The target was a conserved protein of the DIM6/NTAB family from Thermotogae.

Target sequence: MPVVVIGTMNEERPNYTTIALCGVVEVQPPMIQISLAKSRLSCKNIEDTGYFSVNVPSLDMLRGVDYMGIHSGKTTDKSELFRTFLGEKGNVPMIEEAPLNMECELVSKFEFGGAHIAFVGEVVQTYCSESCLVDGLPNIKKISPVTFSVYDNSYWSIGMHLGKAWNIGIKYTPPKEGTD

Starting minibinder: GRPDNHRIVLPTIRLAFAAQEISRYIGENADKLTDPEVVKKIEEEIKKALKNAIEVARKNIDDKALVKVYLKAFYRIVRELKEQLEELVEEQSQ

Predicted complex (target, then binder):
């Protein structure tokens, strides 16, 4: 699961929380789902403002990102770990050191009876560090994002390029059904 | 305000997401690429996606020098889709 830092505004003070419950749920327009524990201040901030940011940290930010995850909640003091800039659409706080930032406008929220609220936002703006672009495209190796393994609570880097999606499987021959 | 070392990439990402859907459709229909209507539909979707990305770029590009960079990214994405399609069409005609 991807590791991201969610930025929200709490009465003109930046608030950041680390999550791994994040995914793309629509491509046109681009929409992202995040899930936050109901007790986190970020939930109130999203409901009050209608905006959240999704900040993709690089590997070199990992200790600060994990610290934010430990100390997430009702304090906003941890925003001093990283520099903040405001998104152009909703003035949502964003982490300058993060190589990729998505500004999301709230579309829907969902509860499934557990401890989390799912928020769906439309990506209304995206920023990328210039050093992480190759020919104007965000480059995943330069971004160096973090993956979370839920089973052992560990962080992993991305590995090597394996091939083009929707292509490398075309000539795959499945094993015969019922053999062995 | 956006920092000077940050670039708006929303137009490029919107095209990349649209291209992912088109690439998926090409892969799912790789055995049907001898049908000219299937190929025509794919080509129409590529043109539509590129047109939409250019429209988004007009709304979000704040520097004329960046136009060349975004167009380069757009044509790279489109070229990769066209190459995927051409390879599979050639394989079907064998």
């Amino acid at each position: 699961m991807p590791v991201v830092v969610i930025g929200t505004m709490n009465e003109e003070r930046p608030n950041y929380t680390t999550i791994a419950l994040c995914g793309v749920v629509e491509v046109q327009p681009p929409m992202i789902q995040i899930s936050l524990a109901k007790s986190r201040l970020s939930c109130k901030n999203i409901e009050d403002t209608g905006y959240f940011s999704v900040n993709v940290p690089s590997l070199d930010m990992l200790r600060g990102v994990d610290y934010m995850g430990i100390h997430s909640g009702k304090t906003t003091d941890k925003s001093e770990l990283f520099r903040t800039f405001l998104g152009e659409k909703g003035n949502v706080p964003m982490i300058e050191e993060a190589p990729l930032n998505m500004e999301c406008e709230l579309v829907s929220k969902f509860e499934f009876g557990g401890a989390h609220i799912a928020f769906v936002g439309e990506v209304v703006q995206t920023y990328c560090s210039e050093s992480c672009l190759v020919d104007g495209l965000p480059n995943i190796k330069k971004i160096s994002p973090v993956t979370f393994s839920v089973y052992d609570n560990s962080y992993w880097s991305i590995g090597m390029h394996l091939g083009k999606a929707w292509n490398i499987g075309i000539k795959y021959t499945p094993p015969k059904e019922g053999t062995d | 305000g956006r920092p000077d070392n940050h670039r708006i990439v929303l137009p490029t990402i919107r095209l990349a997401f649209a291209a992912q859907e088109i690439s998926r459709y090409i892969g799912e229909n790789a055995d049907k690429l001898t049908d000219p209507e299937v190929v025509k539909k794919i080509e129409e979707e590529i043109k539509k996606a590129l047109k939409n990305a250019i429209e988004v770029a007009r709304k979000n590009i704040d520097d004329k020098a960046l136009v060349k960079v975004y167009l380069k990214a757009f044509y790279r994405i489109v070229r990769e889709l066209k190459e995927q399609l051409e390879e599979l069409v050639e394989e079907q005609s064998q």

All structures and binding outcomes described here were computational predictions, and none was measured.

Round 1 made the binder changes Gly1→Arg + Pro3→Leu. Gly1 had grazed target Phe85 and Leu86, while Pro3 rested on Phe85 and Glu96. The pair was predicted to weaken binding relative to the start. The binder could no longer be placed reliably, leaving no contacts to explain why.

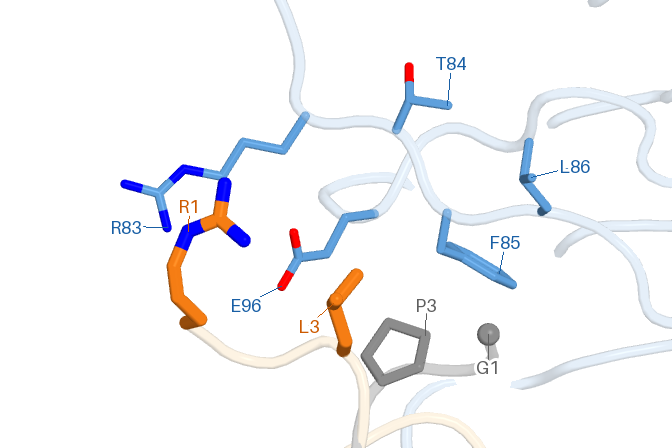
Gly1→Arg + Pro3→Leu near target Phe85, Leu86 and Glu96, with old side chains gray, new ones orange and target residues blue. The close-ups each come from a single predicted structure, whose polar contacts are dashed; some don't hold up in repeat predictions, and the text doesn't count them.

Round 2 tried Arg2→His + Phe17→Ala + Ala73→Thr. Arg2 had formed a salt bridge with target Glu88, Phe17 lay against target Val27 and Pro30, and Ala73 against target Gly136 and Leu137. The predicted effect was neutral, so the starting design stayed. His2 met target Phe85 and Tyr127, and Thr73 hydrogen-bonded to the backbone of target Asp135, perhaps offsetting the lost salt bridge and phenyl ring.

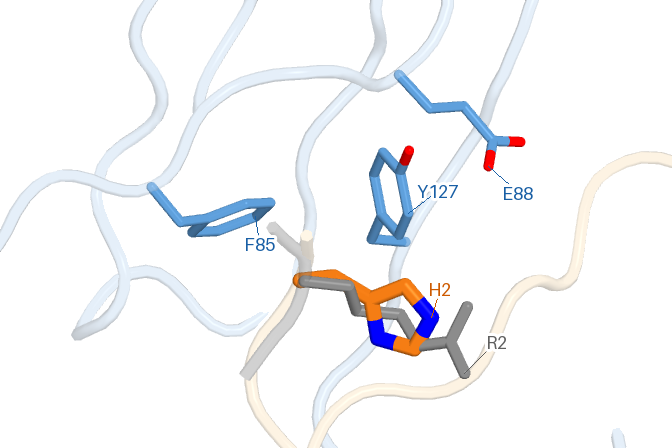
Arg2→His beside target Phe85, Glu88 and Tyr127.

Round 3 combined Val9→Ile + Leu10→Gln + Leu88→Phe. Val9 had paired backbones with target Thr126, Leu10 touched target Val124 and Gln125, and Leu88 touched target Ile170. The modelled interaction got stronger, making this the best design so far. Ile9 kept the pairing, Phe88 added target Trp166, and Gln10 hydrogen-bonded to target Val123 and Thr126. Satisfying that strand's backbone groups, which a leucine side chain cannot do, may have contributed, although no change was isolated.

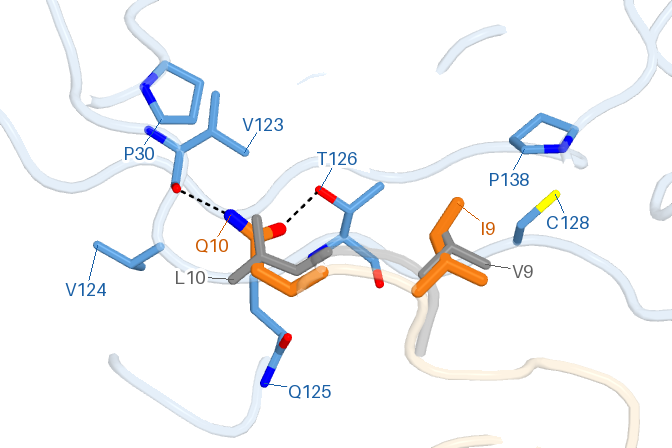
Val9→Ile + Leu10→Gln along target Val123 to Thr126.

Round 4 added Arg7→Val + Val69→Ile. In the binder's strand, Arg7 had paired with the backbone of target Cys128 and salt-bridged to Glu130; Val69 only brushed target Gly136. These changes were expected to help and were kept. Val7 lost the salt bridge but retained the pairing and its packing against target Glu130 and Leu133, while Ile69 stayed peripheral. Valine's preference for strands was one possible reason.

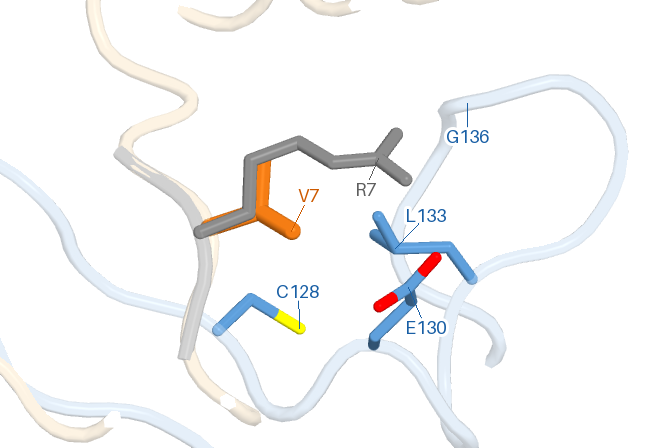
Arg7→Val near target Cys128, Glu130 and Leu133.

Round 5 tested Pro3→Thr + Glu80→Lys. Pro3 had sat on target Phe85 and Glu96, and Glu80 formed a salt bridge with target Lys164. Predicted binding held level, and neither change was adopted. Thr3 kept only target Phe85 and Lys80 found no lasting partner, suggesting that the salt bridge was dispensable.

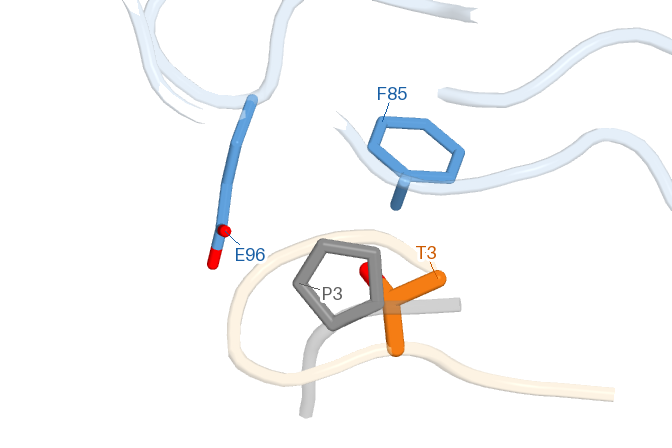
Pro3→Thr beside target Phe85 and Glu96.

Round 6 introduced Ile8→Pro + Gly27→Ala. Ile8 had contacted target Gln125 and Tyr127, whereas Gly27 had no consistent contact. The pair was predicted to be beneficial and was carried forward. Pro8 retained target Tyr127, and Ala27 reached target Trp166. Proline may have stiffened the binder's short strand, and alanine may have steadied its first helix.

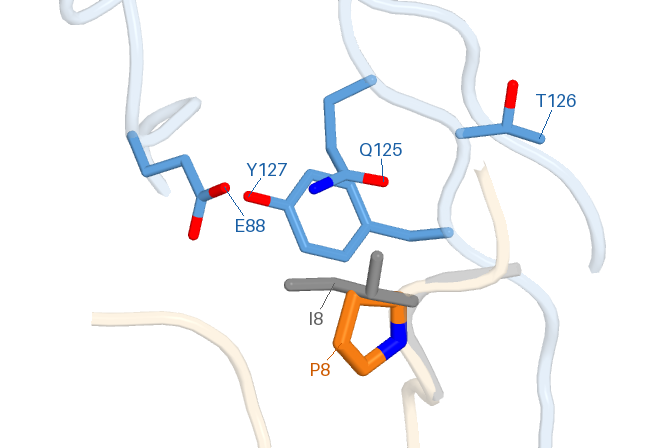
Ile8→Pro beside target Gln125 and Tyr127.

Round 7 tried Pro8→Lys + Ala18→Ile. Pro8 had leaned on target Tyr127, and Ala18 skimmed target Gln28. The modelled interaction was about unchanged, so both were dropped. Lys8 gained a salt bridge to target Glu88, possibly offset by binder His6 leaving target Phe85 and Glu96. Ile18 remained marginal.

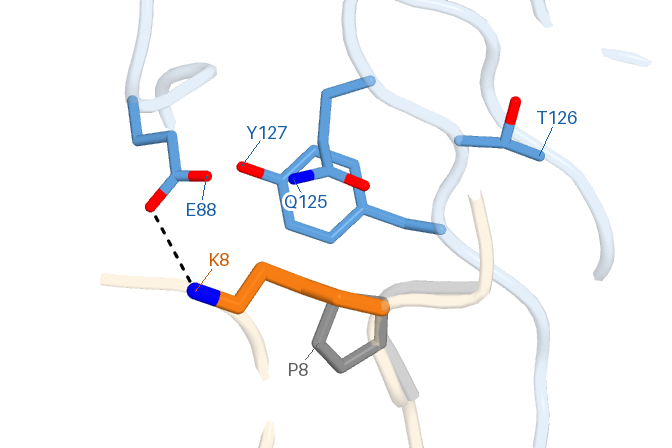
Pro8→Lys near target Glu88, Gln125 and Tyr127.

In round 8, Gln20→Arg + Phe88→Val replaced residues lying against target Trp166, with Phe88 also covering target Ile170. The changes were predicted to be neutral and were not kept. Arg20 still met target Trp166, but Val88 hardly reached the target. Either the phenyl ring mattered little or arginine compensated.

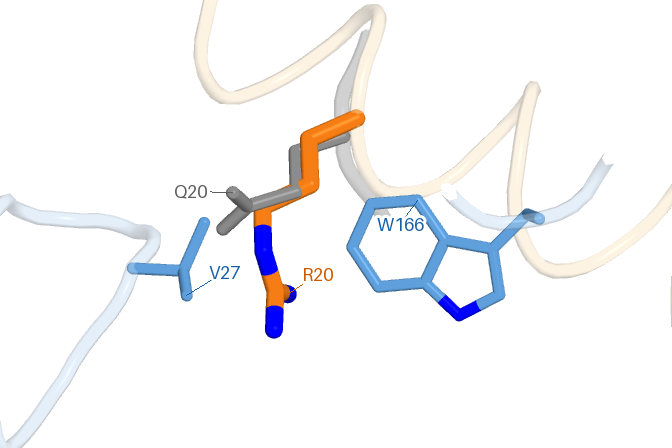
Gln20→Arg near target Val27 and Trp166.

Round 9 applied Val7→Arg + Ile69→Val, restoring the starting residues. Val7 had contacted target Cys128, Glu130 and Leu133, and Ile69 grazed target Gly136. The reversal was expected to hurt and was rejected. Arg7 regained its salt bridge with target Glu130, which, as in round 4, appeared to be worth less than Val7 and Ile69 together.

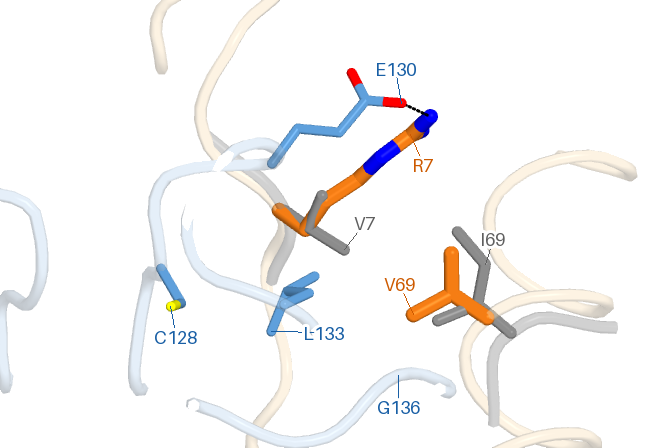
Val7→Arg + Ile69→Val near target Cys128, Glu130, Leu133 and Gly136.

Round 10 shortened side chains in the first helix with Ile13→Val + Gln20→Asn. Ile13 had touched target Thr126, and Gln20 target Trp166. This was predicted to strengthen binding and became the best design so far. Val13 kept its contact, while Asn20 now hydrogen-bonded to target Trp166. The shorter amide may have suited the distance to the indole, though its effect could not be separated from that of Val13.

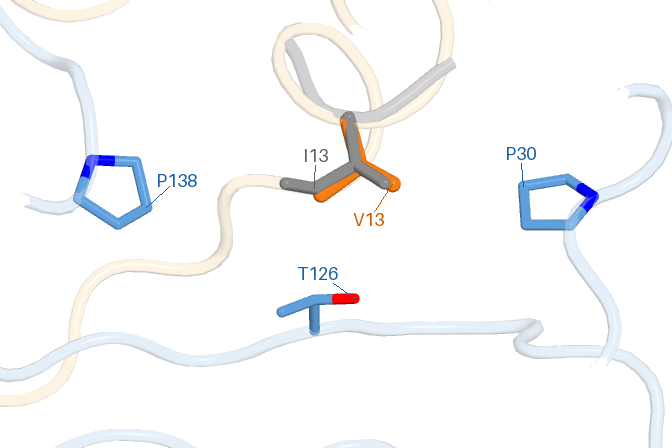
Ile13→Val among target Pro30, Thr126 and Pro138.

Round 11 made Ala65→Lys + Ala73→Gly in the third helix. Ala65 had lacked a regular partner; Ala73 bonded to the backbone of target Asp135 and nestled against Gly136 and Leu137. The pair was expected neither to help nor to hurt, and was set aside. Lys65 formed a salt bridge with target Glu130, perhaps balancing the packing lost by Gly73, which kept just the backbone bond.

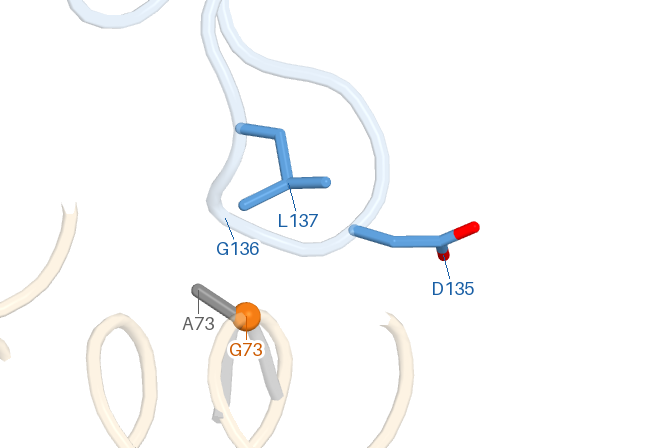
Ala73→Gly beside target Asp135, Gly136 and Leu137.

Round 12 tested Pro8→Ser + Arg24→Ile, whose old residues had rested on target Tyr127 and Trp166, respectively. The modelled interaction got weaker, and the pair was discarded. Both contacts survived and Ser8 hydrogen-bonded to target Gln125, but binder Gln10 and Asn20 lost their bonds to target Gln125 and Trp166. These indirect losses, or a more flexible strand, could have been responsible.

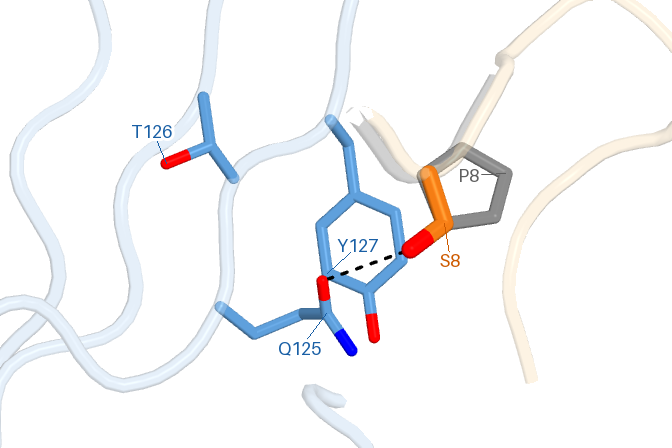
Pro8→Ser along target Gln125, Thr126 and Tyr127.

Round 13 paired Pro8→Ile + Gln10→Asn. Pro8 had touched target Tyr127, while Gln10 hydrogen-bonded to target Val123, Gln125 and Thr126. Predicted to be deleterious, the changes went no further. Ile8 added packing against target Gln125, but Asn10 made none of the hydrogen bonds, probably because it was too short to reach the strand.

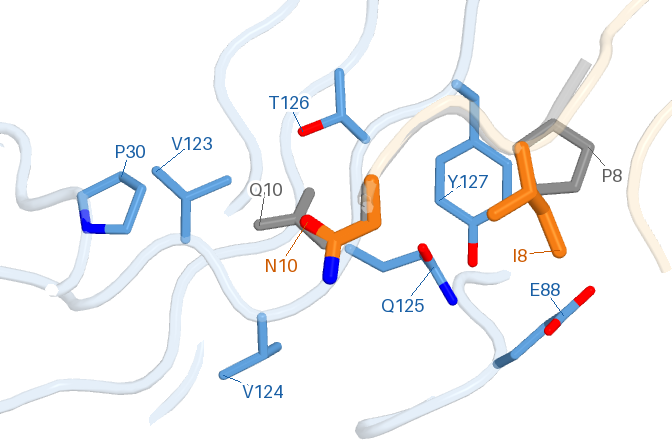
Pro8→Ile + Gln10→Asn along target Val123 to Tyr127.

Round 14 tried Asn5→Met + Asn20→Phe + Glu21→Trp. Asn5 had paired backbones with target Glu130, Asn20 bonded to target Trp166, and Glu21 touched target Val27. The set was predicted to weaken binding and was dropped. Met5 kept the pairing, Phe20 traded its hydrogen bond for packing against target Val27 and Trp166, and Trp21 had no stable contact. Binder Arg2 and Pro3 also left target Phe85, so several losses may have added up.

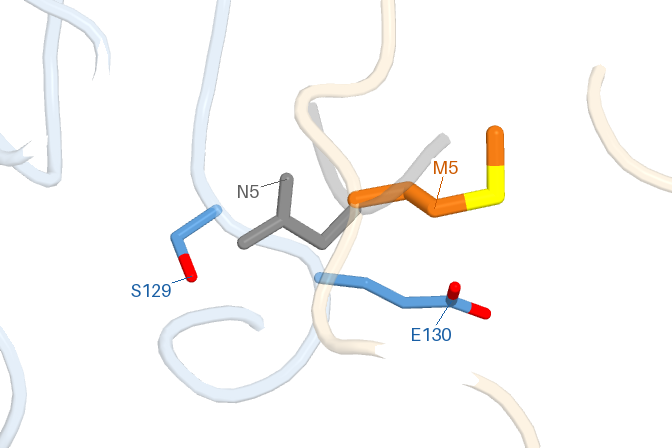
Asn5→Met beside target Ser129 and Glu130.

Round 15 combined Gln10→Val + Lys72→Asn + Ala73→His. Gln10 had bonded to the target strand, Lys72 touched target Asp135, and Ala73 fitted against the target's Asp135 to Leu137 loop. The modelled interaction got much weaker, and the set was rejected. No trustworthy arrangement of the complex emerged, so lost glutamine bonds and crowding by histidine were only plausible guesses.

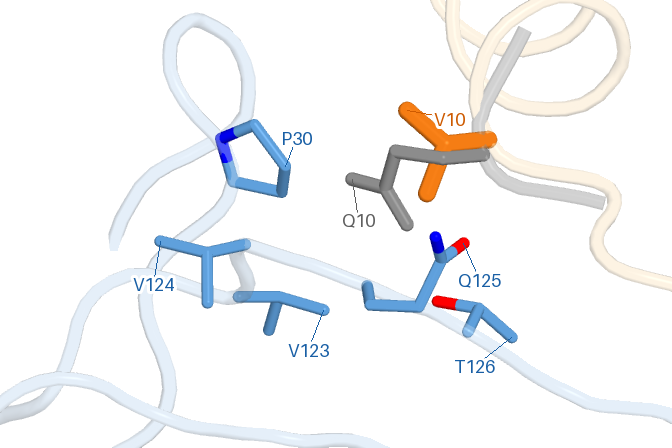
Gln10→Val near target Pro30 and Val123 to Thr126.

Round 16 made Gly1→Ser + Arg76→His. Gly1 had brushed target Phe85; Arg76 bonded to the backbone of target Val134, salt-bridged to Asp135 and lay on Leu137. The result was predicted to be neutral, leaving the best design so far unchanged. Ser1 stayed marginal and His76 kept only target Leu137, implying that arginine's polar contacts added little.

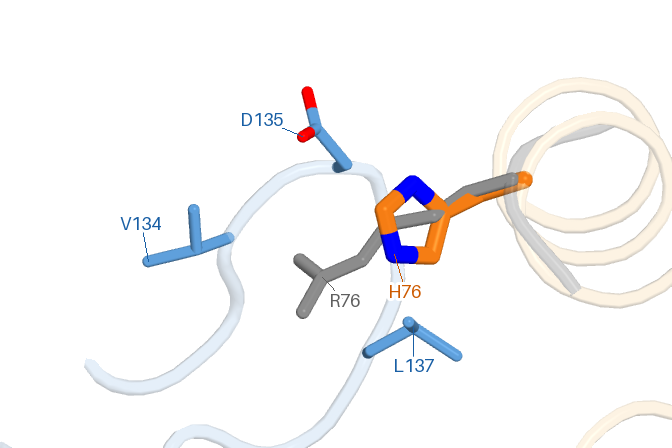
Arg76→His beside target Val134, Asp135 and Leu137.

Round 17 introduced Asn5→Asp + Pro8→Lys + Arg76→Asn. The old residues had engaged target Glu130, Tyr127 and the loop around Asp135, respectively. The combination was expected to hurt and was not adopted. Asp5 gained a hydrogen bond to target Ser129 and Lys8 a salt bridge to target Glu88, but Asn76 lost target Leu137. Since the neutral His76 variant had kept that packing, its loss was one candidate cause.

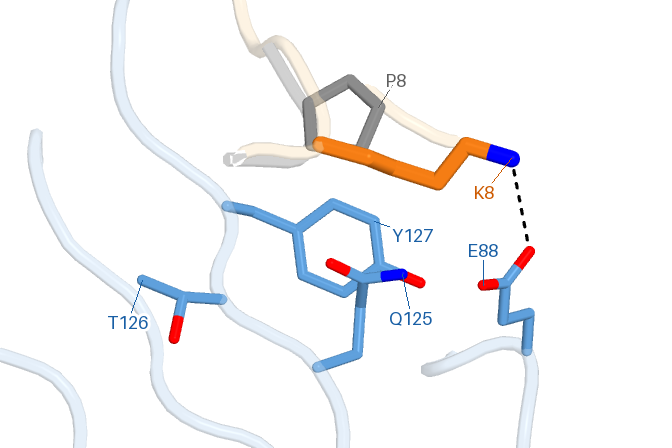
Pro8→Lys with target Glu88, Gln125 and Tyr127.

Round 18 tested Val7→Met + Gln10→Val. Val7 had met target Cys128, Glu130 and Leu133, and Gln10 lay bonded along target Val123 to Thr126. The pair was predicted to be deleterious and was discarded. Met7 preserved the old contacts, whereas Val10 merely touched target Gln125, pointing to the missing hydrogen bonds as the likelier reason.

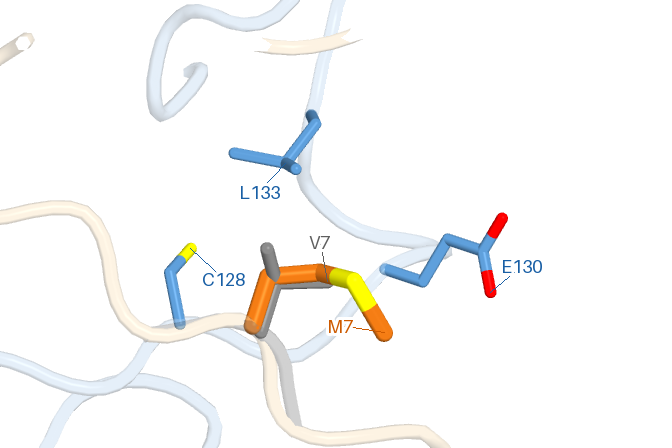
Val7→Met near target Cys128, Glu130 and Leu133.

The best design overall came from round 10 and was predicted to bind far more strongly than the start, with a confidently modelled interface. It carried Arg7→Val + Ile8→Pro + Val9→Ile + Leu10→Gln + Ile13→Val + Gln20→Asn + Gly27→Ala + Val69→Ile + Leu88→Phe.

Final sequence: GRPDNHVPIQPTVRLAFAANEISRYIAENADKLTDPEVVKKIEEEIKKALKNAIEVARKNIDDKALVKIYLKAFYRIVRELKEQLEEFVEEQSQ

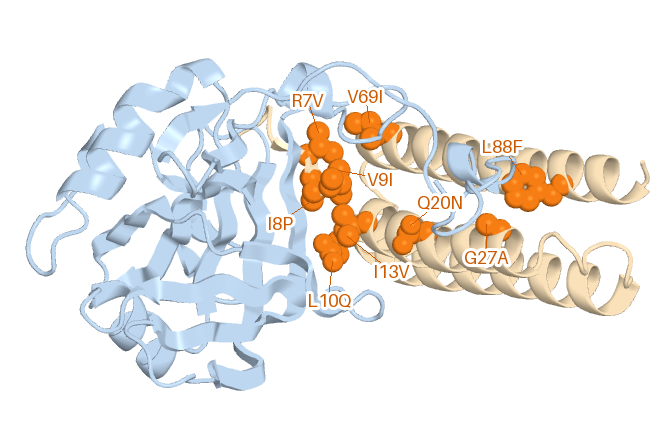
The final complex, with the target pale blue, the binder pale orange and side chains differing from the start as orange spheres.

Because changes always came in groups, preferences at single positions remained inferences. The predictions favored a binder whose residues 5, 7 and 9 paired backbones with target Glu130, Cys128 and Thr126, with β-branched side chains at 7 and 9 and proline at 8. Glutamine at 10 extended the hydrogen bonding along that strand, and every set that replaced it weakened predicted binding.

Around target Trp166 and Ile170, the favored binder had a short amide at 20, alanine at 27 and a possibly dispensable aromatic ring at 88. Facing target Gly136 and Leu137, it had isoleucine at 69, a small residue at 73 and a side chain at 76 able to reach the leucine. The predictions argued against sets that placed bulky residues at binder positions 1 and 3, 20 and 21, or 73. They also gave little reason to chase salt bridges, which repeatedly appeared without improving modelled binding and disappeared without harming it.